# Designing a minibinder around an arginine loop

The most distinctive residue of this site was an arginine in a loop, where a whole stretch of the starting binder met it through charge, hydrogen bonding and packing. It belonged to our target, the transcription activator effector binding protein from Desulfovibrionaceae. Every structure and every effect on binding here came from a computer model's assessment of the interface, not from measurement.

The target sequence was: MDIRVVMLSAFTVAGIRAYGPYSVSAPEAWNTLAPWLARMEKSGAELSYWGIMHDDIHITQPEKIRYDAMVAVPADLRLDGSVFARRMDACEYAMAEHKGPYHEVQAIWLSLFWDWLPFSGRCPATLPCLEQYMGNPVRTPSALLTTRLYLPLAPL

The starting minibinder, 91 residues long, was: MREATFELPGVKVRIYASDNFLEFEVEVGGETYYPMINWYEPEDLNPENEEVIRKNYEDLKRWLKRNFGNDAFSSEEAYSKFLKAFEELRR

Backbone model:
């Protein structure tokens, strides 16, 4: 597995939140967002697709776990009331990439946390973990889906 | 990889399956979608597990209703076609 430390600059996202364990809330959020995404794509907007995981499943009650299905948007984009906007702060991340069905991504996260992080000399930051989907996840066949995983790192 | 296809009023469904992979391609409203239903543990992706089949049927039914107001999956005939498609995947 190829892991790189990268810096992401601050960016603005827009989308919706779902609650529950990520195996439930992530599909719910993306499936609920799909009509809005279709309108945005027809408008010619250039989108990147992000999953934001706010909570540690070992600490947060399952029903309170928060997942955001989001797309990166220009800061000045006019939004209707079906979505909310959020600013993501600049941060260093450990980044890994996976091509294949989303259910395989959990193993990549486990490898980042257990095989890489303890031996990296780095500490995790208290910011959300991120997933970037390289294409609209509800419009992309699972075998062709590429997911970039971002583990936030505290400053050296 | 194995596949099966069936149609209902206003919707065409193609199912792709292997030992640890189950995906639905749904044509509705003139567009093609891949609803994010199977983000579960690997055991939840077994196309020969009756509980998996029933769960995926209910998830697709809810997805179609929510996003398109489509009730094609509400009939007994729809579930029968869904089950028959899984039977064909076993060949």
């Amino acid at each position: 597995m190829d892991i790189r430390v990268v810096m992401l600059s601050a960016f603005t996202v827009a989308g919706i939140r779902a609650y529950g364990p990520y195996s439930v809330s992530a599909p719910e959020a993306w499936n609920t967002l799909a009509p809005w995404l279709a309108r945005m794509e027809k408008s010619g907007a250039e989108l990147s697709y992000w999953g934001i995981m706010h909570d540690d499943i070992h600490i947060t009650q399952p029903e309170k776990i928060r997942y955001d299905a989001m797309v990166a948007v220009p800061a000045d984009l006019r939004l209707d009331g079906s979505v909310f906007a959020r600013r993501m702060d600049a941060c260093e991340y450990a980044m890994a990439e996976h091509k294949g069905p989303y259910h395989e991504v959990q193993a990549i996260w486990l490898s980042l946390f257990w095989d890489w992080l303890p031996f990296s000399g780095r500490c995790p930051a208290t910011l959300p973990c991120l997933e970037q989907y390289m294409g609209n996840p509800v419009r992309t066949p699972s075998a062709l889906l590429t997911t970039r995983l971002y583990l936030p790192l505290a400053p050296l | 990889m194995r596949e099966a296809t069936f149609e209902l009023p206003g919707v065409k469904v193609r199912i792709y399956a292997s030992d640890n992979f189950l995906e639905f391609e749904v044509e509705v409203g003139g567009e093609t979608y891949y609803p994010m239903i199977n983000w579960y543990e690997p055991e939840d992706l077994n196309p020969e597990n009756e509980e998996v089949i029933r769960k995926n049927y209910e998830d697709l039914k809810r997805w179609l209703k929510r996003n398109f107001g489509n009730d094609a999956f509400s009939s007994e005939e729809a579930y029968s076609k869904f089950l028959k498609a899984f039977e064909e995947l076993r060949r």

That arginine was target R139. The binder's fourth strand ran alongside it, then led into a loop that reached toward target P27, W30 and Y102. The binder's first helix faced target E28, N31 and P35. All mutations were in the binder, and each mutant was compared with the reference, meaning the best design up to that point.

## The helix face and the rim near target P101

Let us begin with R62K, which ranked about the same as the start and was not kept. Neither arginine nor lysine made a steady target contact from this helix position, and the swap preserved the charge. Binder W39 lost its packing against target A26 and P27, apparently at little cost.

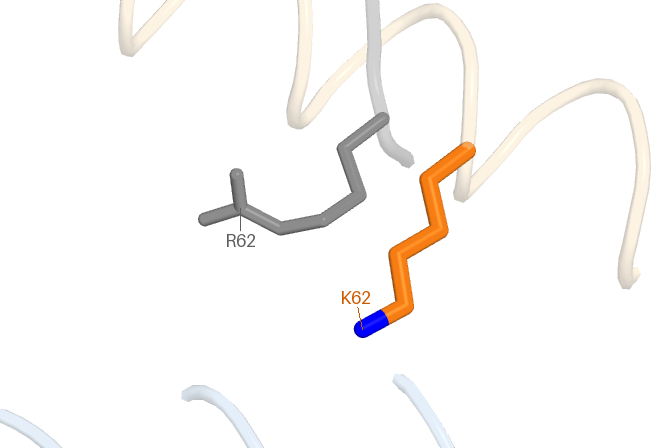
R62K is shown with the old side chain gray and the new one orange; target residues, blue in close-ups, were too distant to draw here. Each close-up shows one of several predicted models, with close polar atoms joined by dashes; a bond that most other predictions lack is treated as absent in the text.

N20D+W63F ranked better and became the reference. Loop position 20 only grazed target H103 with either side chain, and on the helix, the smaller ring of F63 lay against target N31 as the tryptophan had. The contacts changed elsewhere: binder W39 moved from target A26 and P27 to P137 and L145, while binder Y40 picked up target A26. That rearrangement may have helped, but neither mutation could be credited alone.

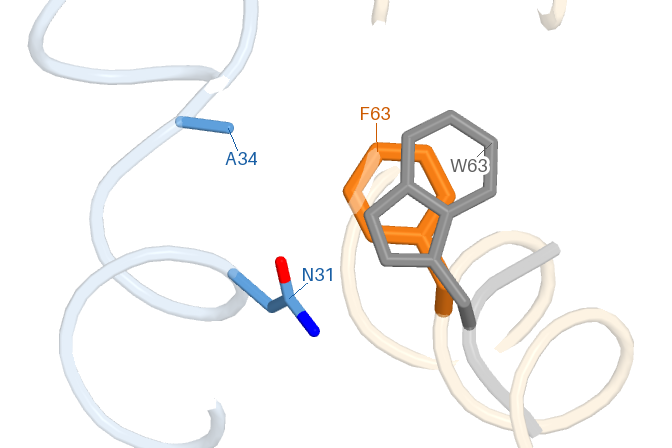
W63F is shown beside target N31 and A34.

F21E+E31D+F63W was expected to reduce affinity sharply. On the third strand, E21 still touched target P101, but now set a charge against a nonpolar ring. On the fourth, the shorter D31 kept the salt bridge to target R139, while losing the packing there and a second bridge to target K42. The restored tryptophan still met target N31, and binder E41 lost a hydrogen bond to target S23. Any of the three mutations could have contributed.

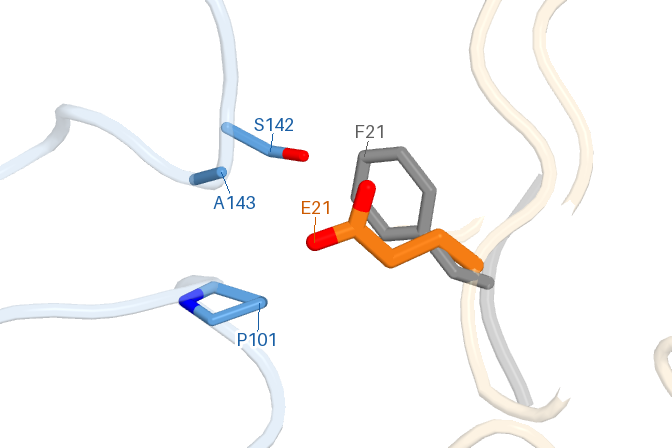
F21E appears with target P101, S142 and A143.

## The central loop and its flanking strand and helix

With F21A+M36L+Y40F, the ranking was better, and all three mutations were carried forward. Alanine gave up the contact with target P101. In the loop, L36 kept methionine's packing on target P27, W30 and P137 and the backbone hydrogen bond to N31, and added target V138. F40, lacking a hydroxyl, lost the hydrogen bond to target Y102 but stayed against that ring, exchanging target A26 for Y22. Binder W39 also reached target Y133. Improved nonpolar packing may have outweighed the lost hydrogen bonds, which again included the one from binder E41 to target S23.

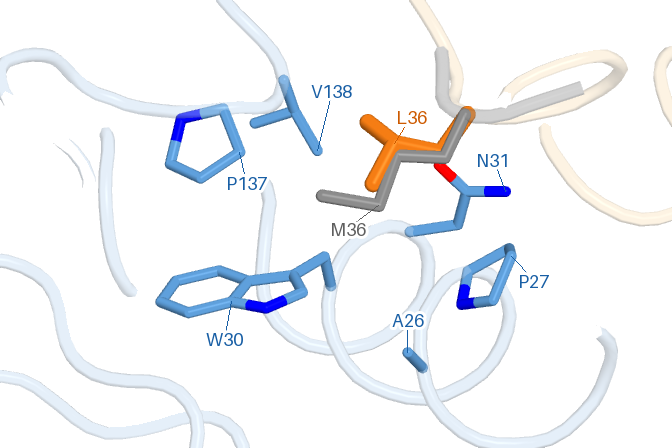
M36L is shown among target A26, P27, W30, N31, P137 and V138.

E31D+T32I+N67Y ranked worse. Aspartate again fell short of target K42, whereas I32 preserved the hydrogen bond to target R139, which used the binder's backbone. On the helix, Y67 packed on target N31, T32 and P35 and hydrogen-bonded to that threonine, but gave up asparagine's bond to the backbone of target N31. Binder Y33 also left target A34. The larger side chain's new contacts apparently did not repay these losses.

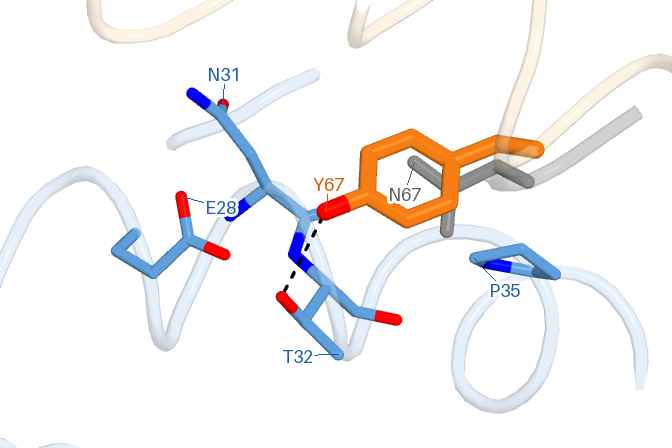
N67Y is drawn with target E28, N31, T32 and P35.

## Along the target's arginine loop

D20N+Y34R+P35A ranked far worse, and the model could not place the binder reliably. In the reference, Y34 paired its backbone with target V138 and lay across target R139, T140 and P141. An arginine there might have been repelled by target R139. Binder P35 hardly touched the target, though its rigidity may have shaped the loop. Any benefit from removing the charge of D20 near target E104 did not rescue the mutant.

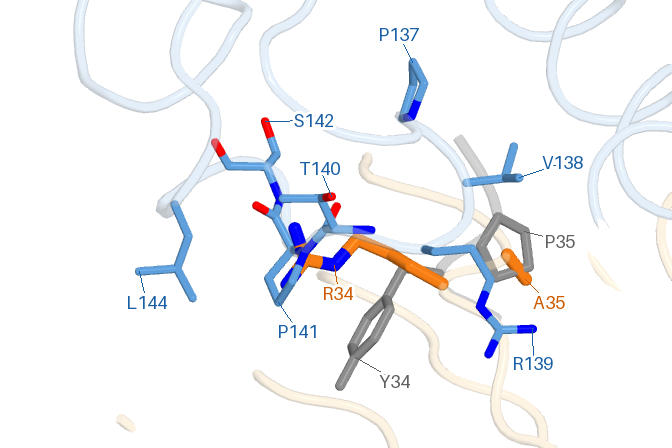
Y34R+P35A is overlaid on the reference pose, beside target P137 through S142.

E31Y+Y33R+Y34M was expected to reduce affinity greatly. With no trustworthy pose, we could reason only from the old contacts. The mutations removed the acid that bridged target K42 and R139, put a positive charge where Y33 had rested on target A34 and R139, and replaced the ring at position 34. A more positive strand plausibly suited this basic patch poorly.

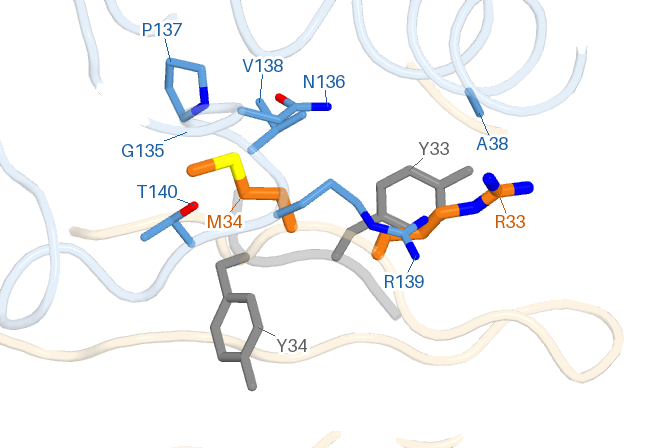
Y33R+Y34M is laid onto the reference pose, near target A38, V138, R139 and T140.

Y33E+Y34A+F63L also ranked far worse, its placement uncertain. An acid near target R139 might sound attractive, but three aromatic rings disappeared together, from contacts with target A34, the arginine loop and N31. The combined loss of packing was a likely explanation.

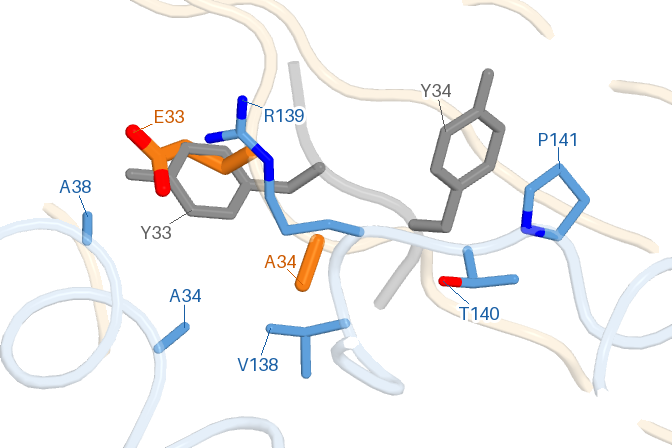
Y33E+Y34A is superimposed on the reference pose, with target A34, A38 and V138 through P141.

## Around target N31 and V138

For F63Q+N67I, the ranking was far worse. These helix mutations exchanged polar and nonpolar roles: Q63 hydrogen-bonded to target N31 where phenylalanine had packed, while I67 packed on target N31 and A34, losing asparagine's hydrogen bond and its contact with target P35. The binder shifted, its R66 settling against target E28 and N31 and its Y33 leaving target A34. The surface seemed to prefer the ring at 63 and the polar group at 67.

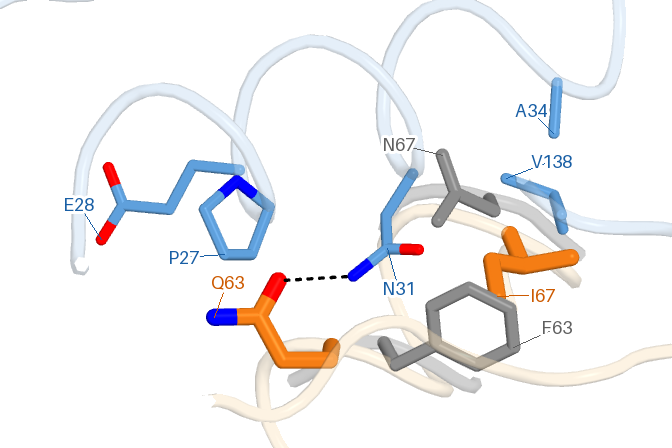
F63Q+N67I is shown near target E28, N31 and A34, with the old binder laid onto the new pose.

Y34L+R62K was expected to enhance affinity, and it became the reference. Leucine kept the backbone pairing with target V138 and the packing on R139, T140 and P141, so position 34 did not require a ring. K62 made no steady contact, where arginine had brushed target E28. Binder E31 and Y33 traded packing on target R139 for A38, binder F68 reached target P35, and binder D20 was no longer close to target E104. Since R62K alone had been neutral earlier, leucine was the likelier contributor.

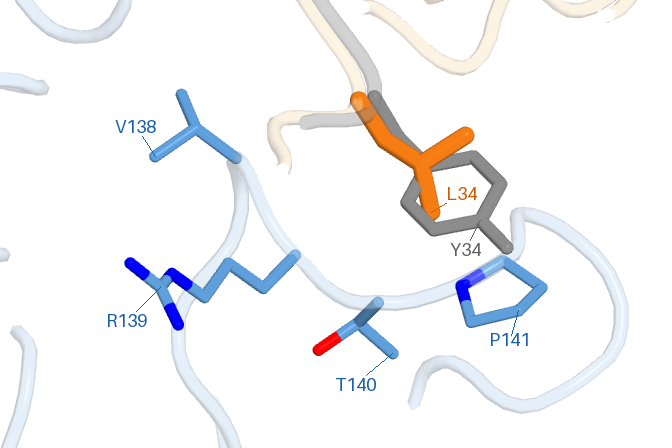
Y34L appears against target V138, R139, T140 and P141.

The single reversion L36M ranked better and was adopted. Methionine retained target P27, W30 and the backbone bond to N31, but touched target A26 instead of P137 and V138. Binder W39 exchanged target Y133 for P137 and S142, while binder E23 and L34 lost some packing. The flexible, unbranched chain may have fitted the target helix more comfortably. Notice that leucine had arrived in a successful triple mutant, which never showed that it was helpful itself.

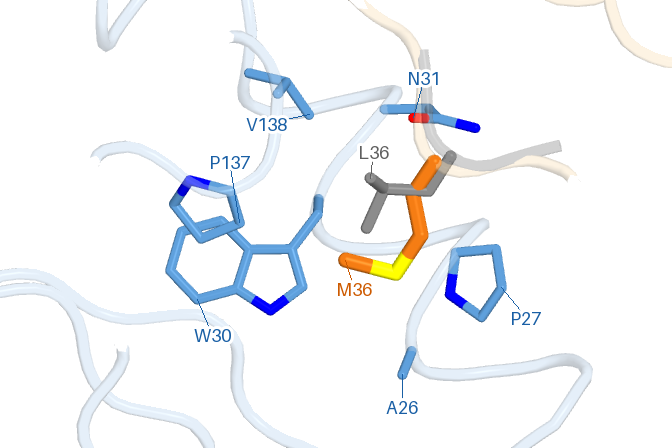
L36M is drawn among target A26, P27, W30, N31, P137 and V138.

A large reduction in affinity was expected for L34G+F63S, which had no dependable pose. Glycine removed the side chain that had covered target R139 and P141, and may have loosened the backbone paired with target V138. Serine removed the ring that had rested on target N31 and A34. Two packing sites were stripped at once, so their shares could not be separated.

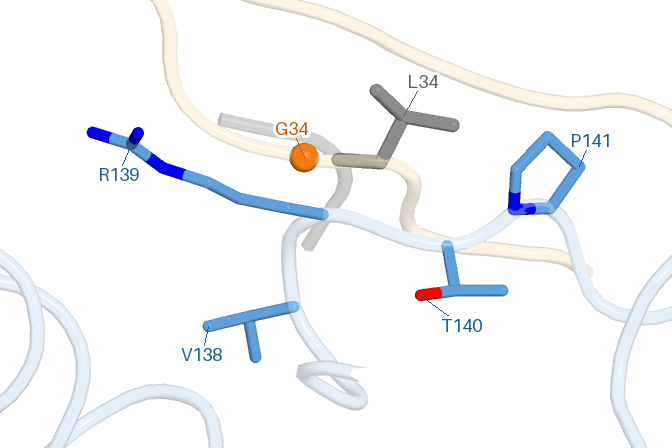
L34G is overlaid on the reference pose, beside target V138 through P141.

## The charged edges and the nonpolar centre

E41K+F63L ranked far worse. In the loop, E41 had only skimmed target H103, and lysine found no steady partner. L63 still touched target N31 but no longer A34, and a salt bridge that binder K62 had by now formed with target E28 disappeared. These modest contact changes did not fully explain so large a drop, and the charge reversal may also have mattered.

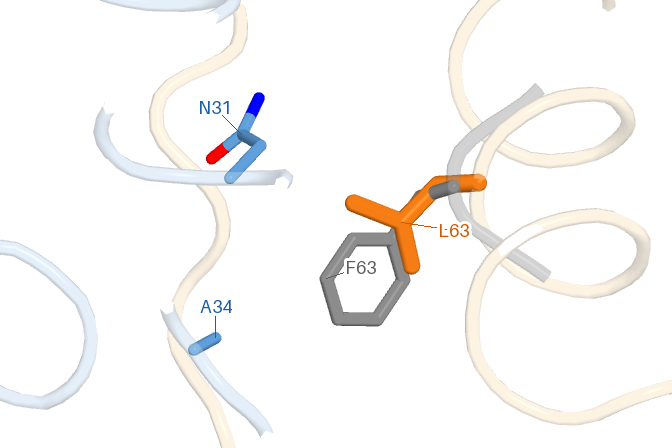
F63L is shown next to target N31 and A34.

E31S+L34M left the ranking essentially unchanged, so the reference stayed. Serine replaced the salt bridges to target K42 and R139 with a hydrogen bond to that lysine, and lost the packing on target A38. Methionine reproduced leucine's contacts. Unless the two effects cancelled, the bridges were dispensable, so their loss alone was a doubtful explanation for the earlier results at position 31.

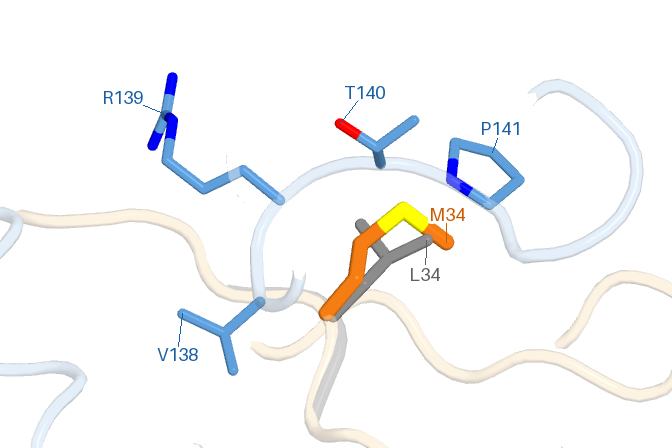
L34M appears with target V138, R139, T140 and P141.

M36Q+F40Y+N67E was expected to reduce affinity steeply, and no reliable complex emerged. Glutamine put a polar amide where methionine had lain against target A26, P27 and W30. Glutamate could not donate asparagine's hydrogen bond to the backbone of target N31. Tyrosine at 40 had been accommodated before, making the other two mutations the stronger suspects.

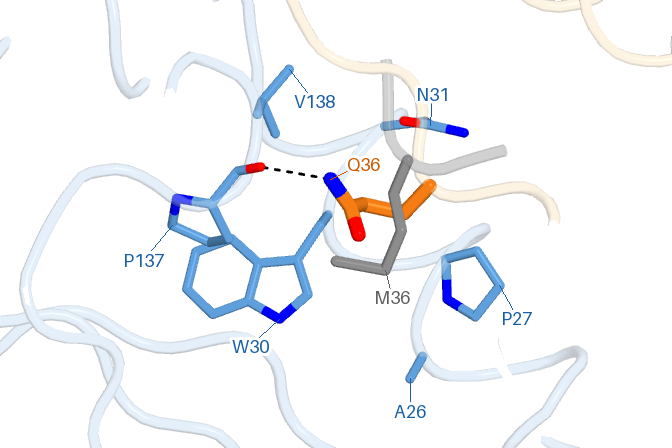
M36Q is shown among target A26, P27, W30, N31, P137 and V138.

R66M ranked level with the reference and was not retained. It removed a salt bridge from the binder helix to target E28, and methionine made no lasting contact in return. That bridge seemed to add little, perhaps because binder K62 could pair with the same glutamate.

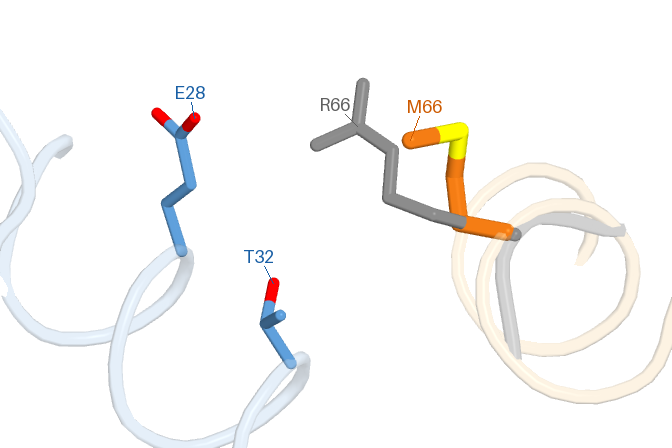
R66M is drawn beside target E28 and T32.

Y33S+M36Y+F40I ranked far worse, leaving the binder's position unresolved. Serine removed the ring that had touched target A34, tyrosine may have been too bulky for methionine's place against target W30, and isoleucine replaced the ring that had met target Y22, S23, P27 and Y102. Shape probably mattered here as well as hydrophobicity.

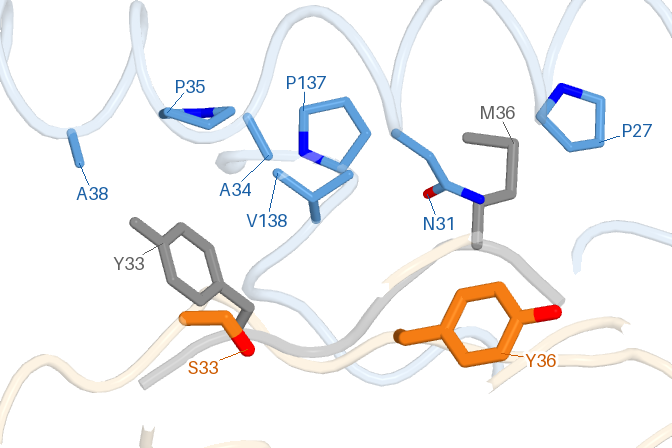
Y33S+M36Y is laid onto the reference pose, near target P27, N31, A34, A38 and V138.

## The interface as a whole

The best design was the reference established by L36M. It differed from the start by N20D+F21A+Y34L+Y40F+R62K+W63F, ranked far better, and had a confidently predicted interface.

Its sequence was: MREATFELPGVKVRIYASDDALEFEVEVGGETYLPMINWFEPEDLNPENEEVIRKNYEDLKKFLKRNFGNDAFSSEEAYSKFLKAFEELRR

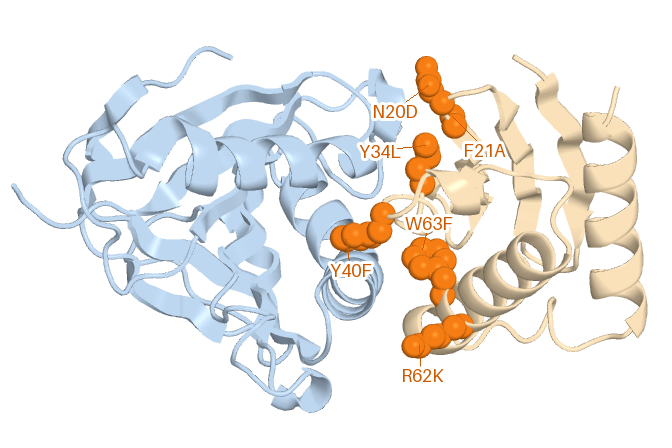
The final complex is shown with the target pale blue, the binder pale orange and the side chains that differ from the start as orange spheres.

So what did this target want? Along its arginine loop, the predictions favored backbone hydrogen bonds from binder positions 32 and 34, with a substantial nonpolar side chain at 34, such as leucine or methionine. At the centre, they favored methionine over leucine at 36, against target P27 and W30, accompanied by the rings of binder W39 and F40 around target Y102, although W39 itself was never varied. On the binder helix, they favored phenylalanine at 63 and a hydrogen-bonding asparagine at 67, both meeting target N31. The salt bridges from binder positions 31 and 66 appeared more negotiable.

The things to avoid were inferred from combined mutations, and so were less certain: tiny or positive residues at 34, polar or bulky aromatic ones at 36, and loss of the rings at 33 or 63. Overall, the predictions favored a binder that kept its backbone paired with the target loop and set well-fitted nonpolar side chains against the neighbouring helices.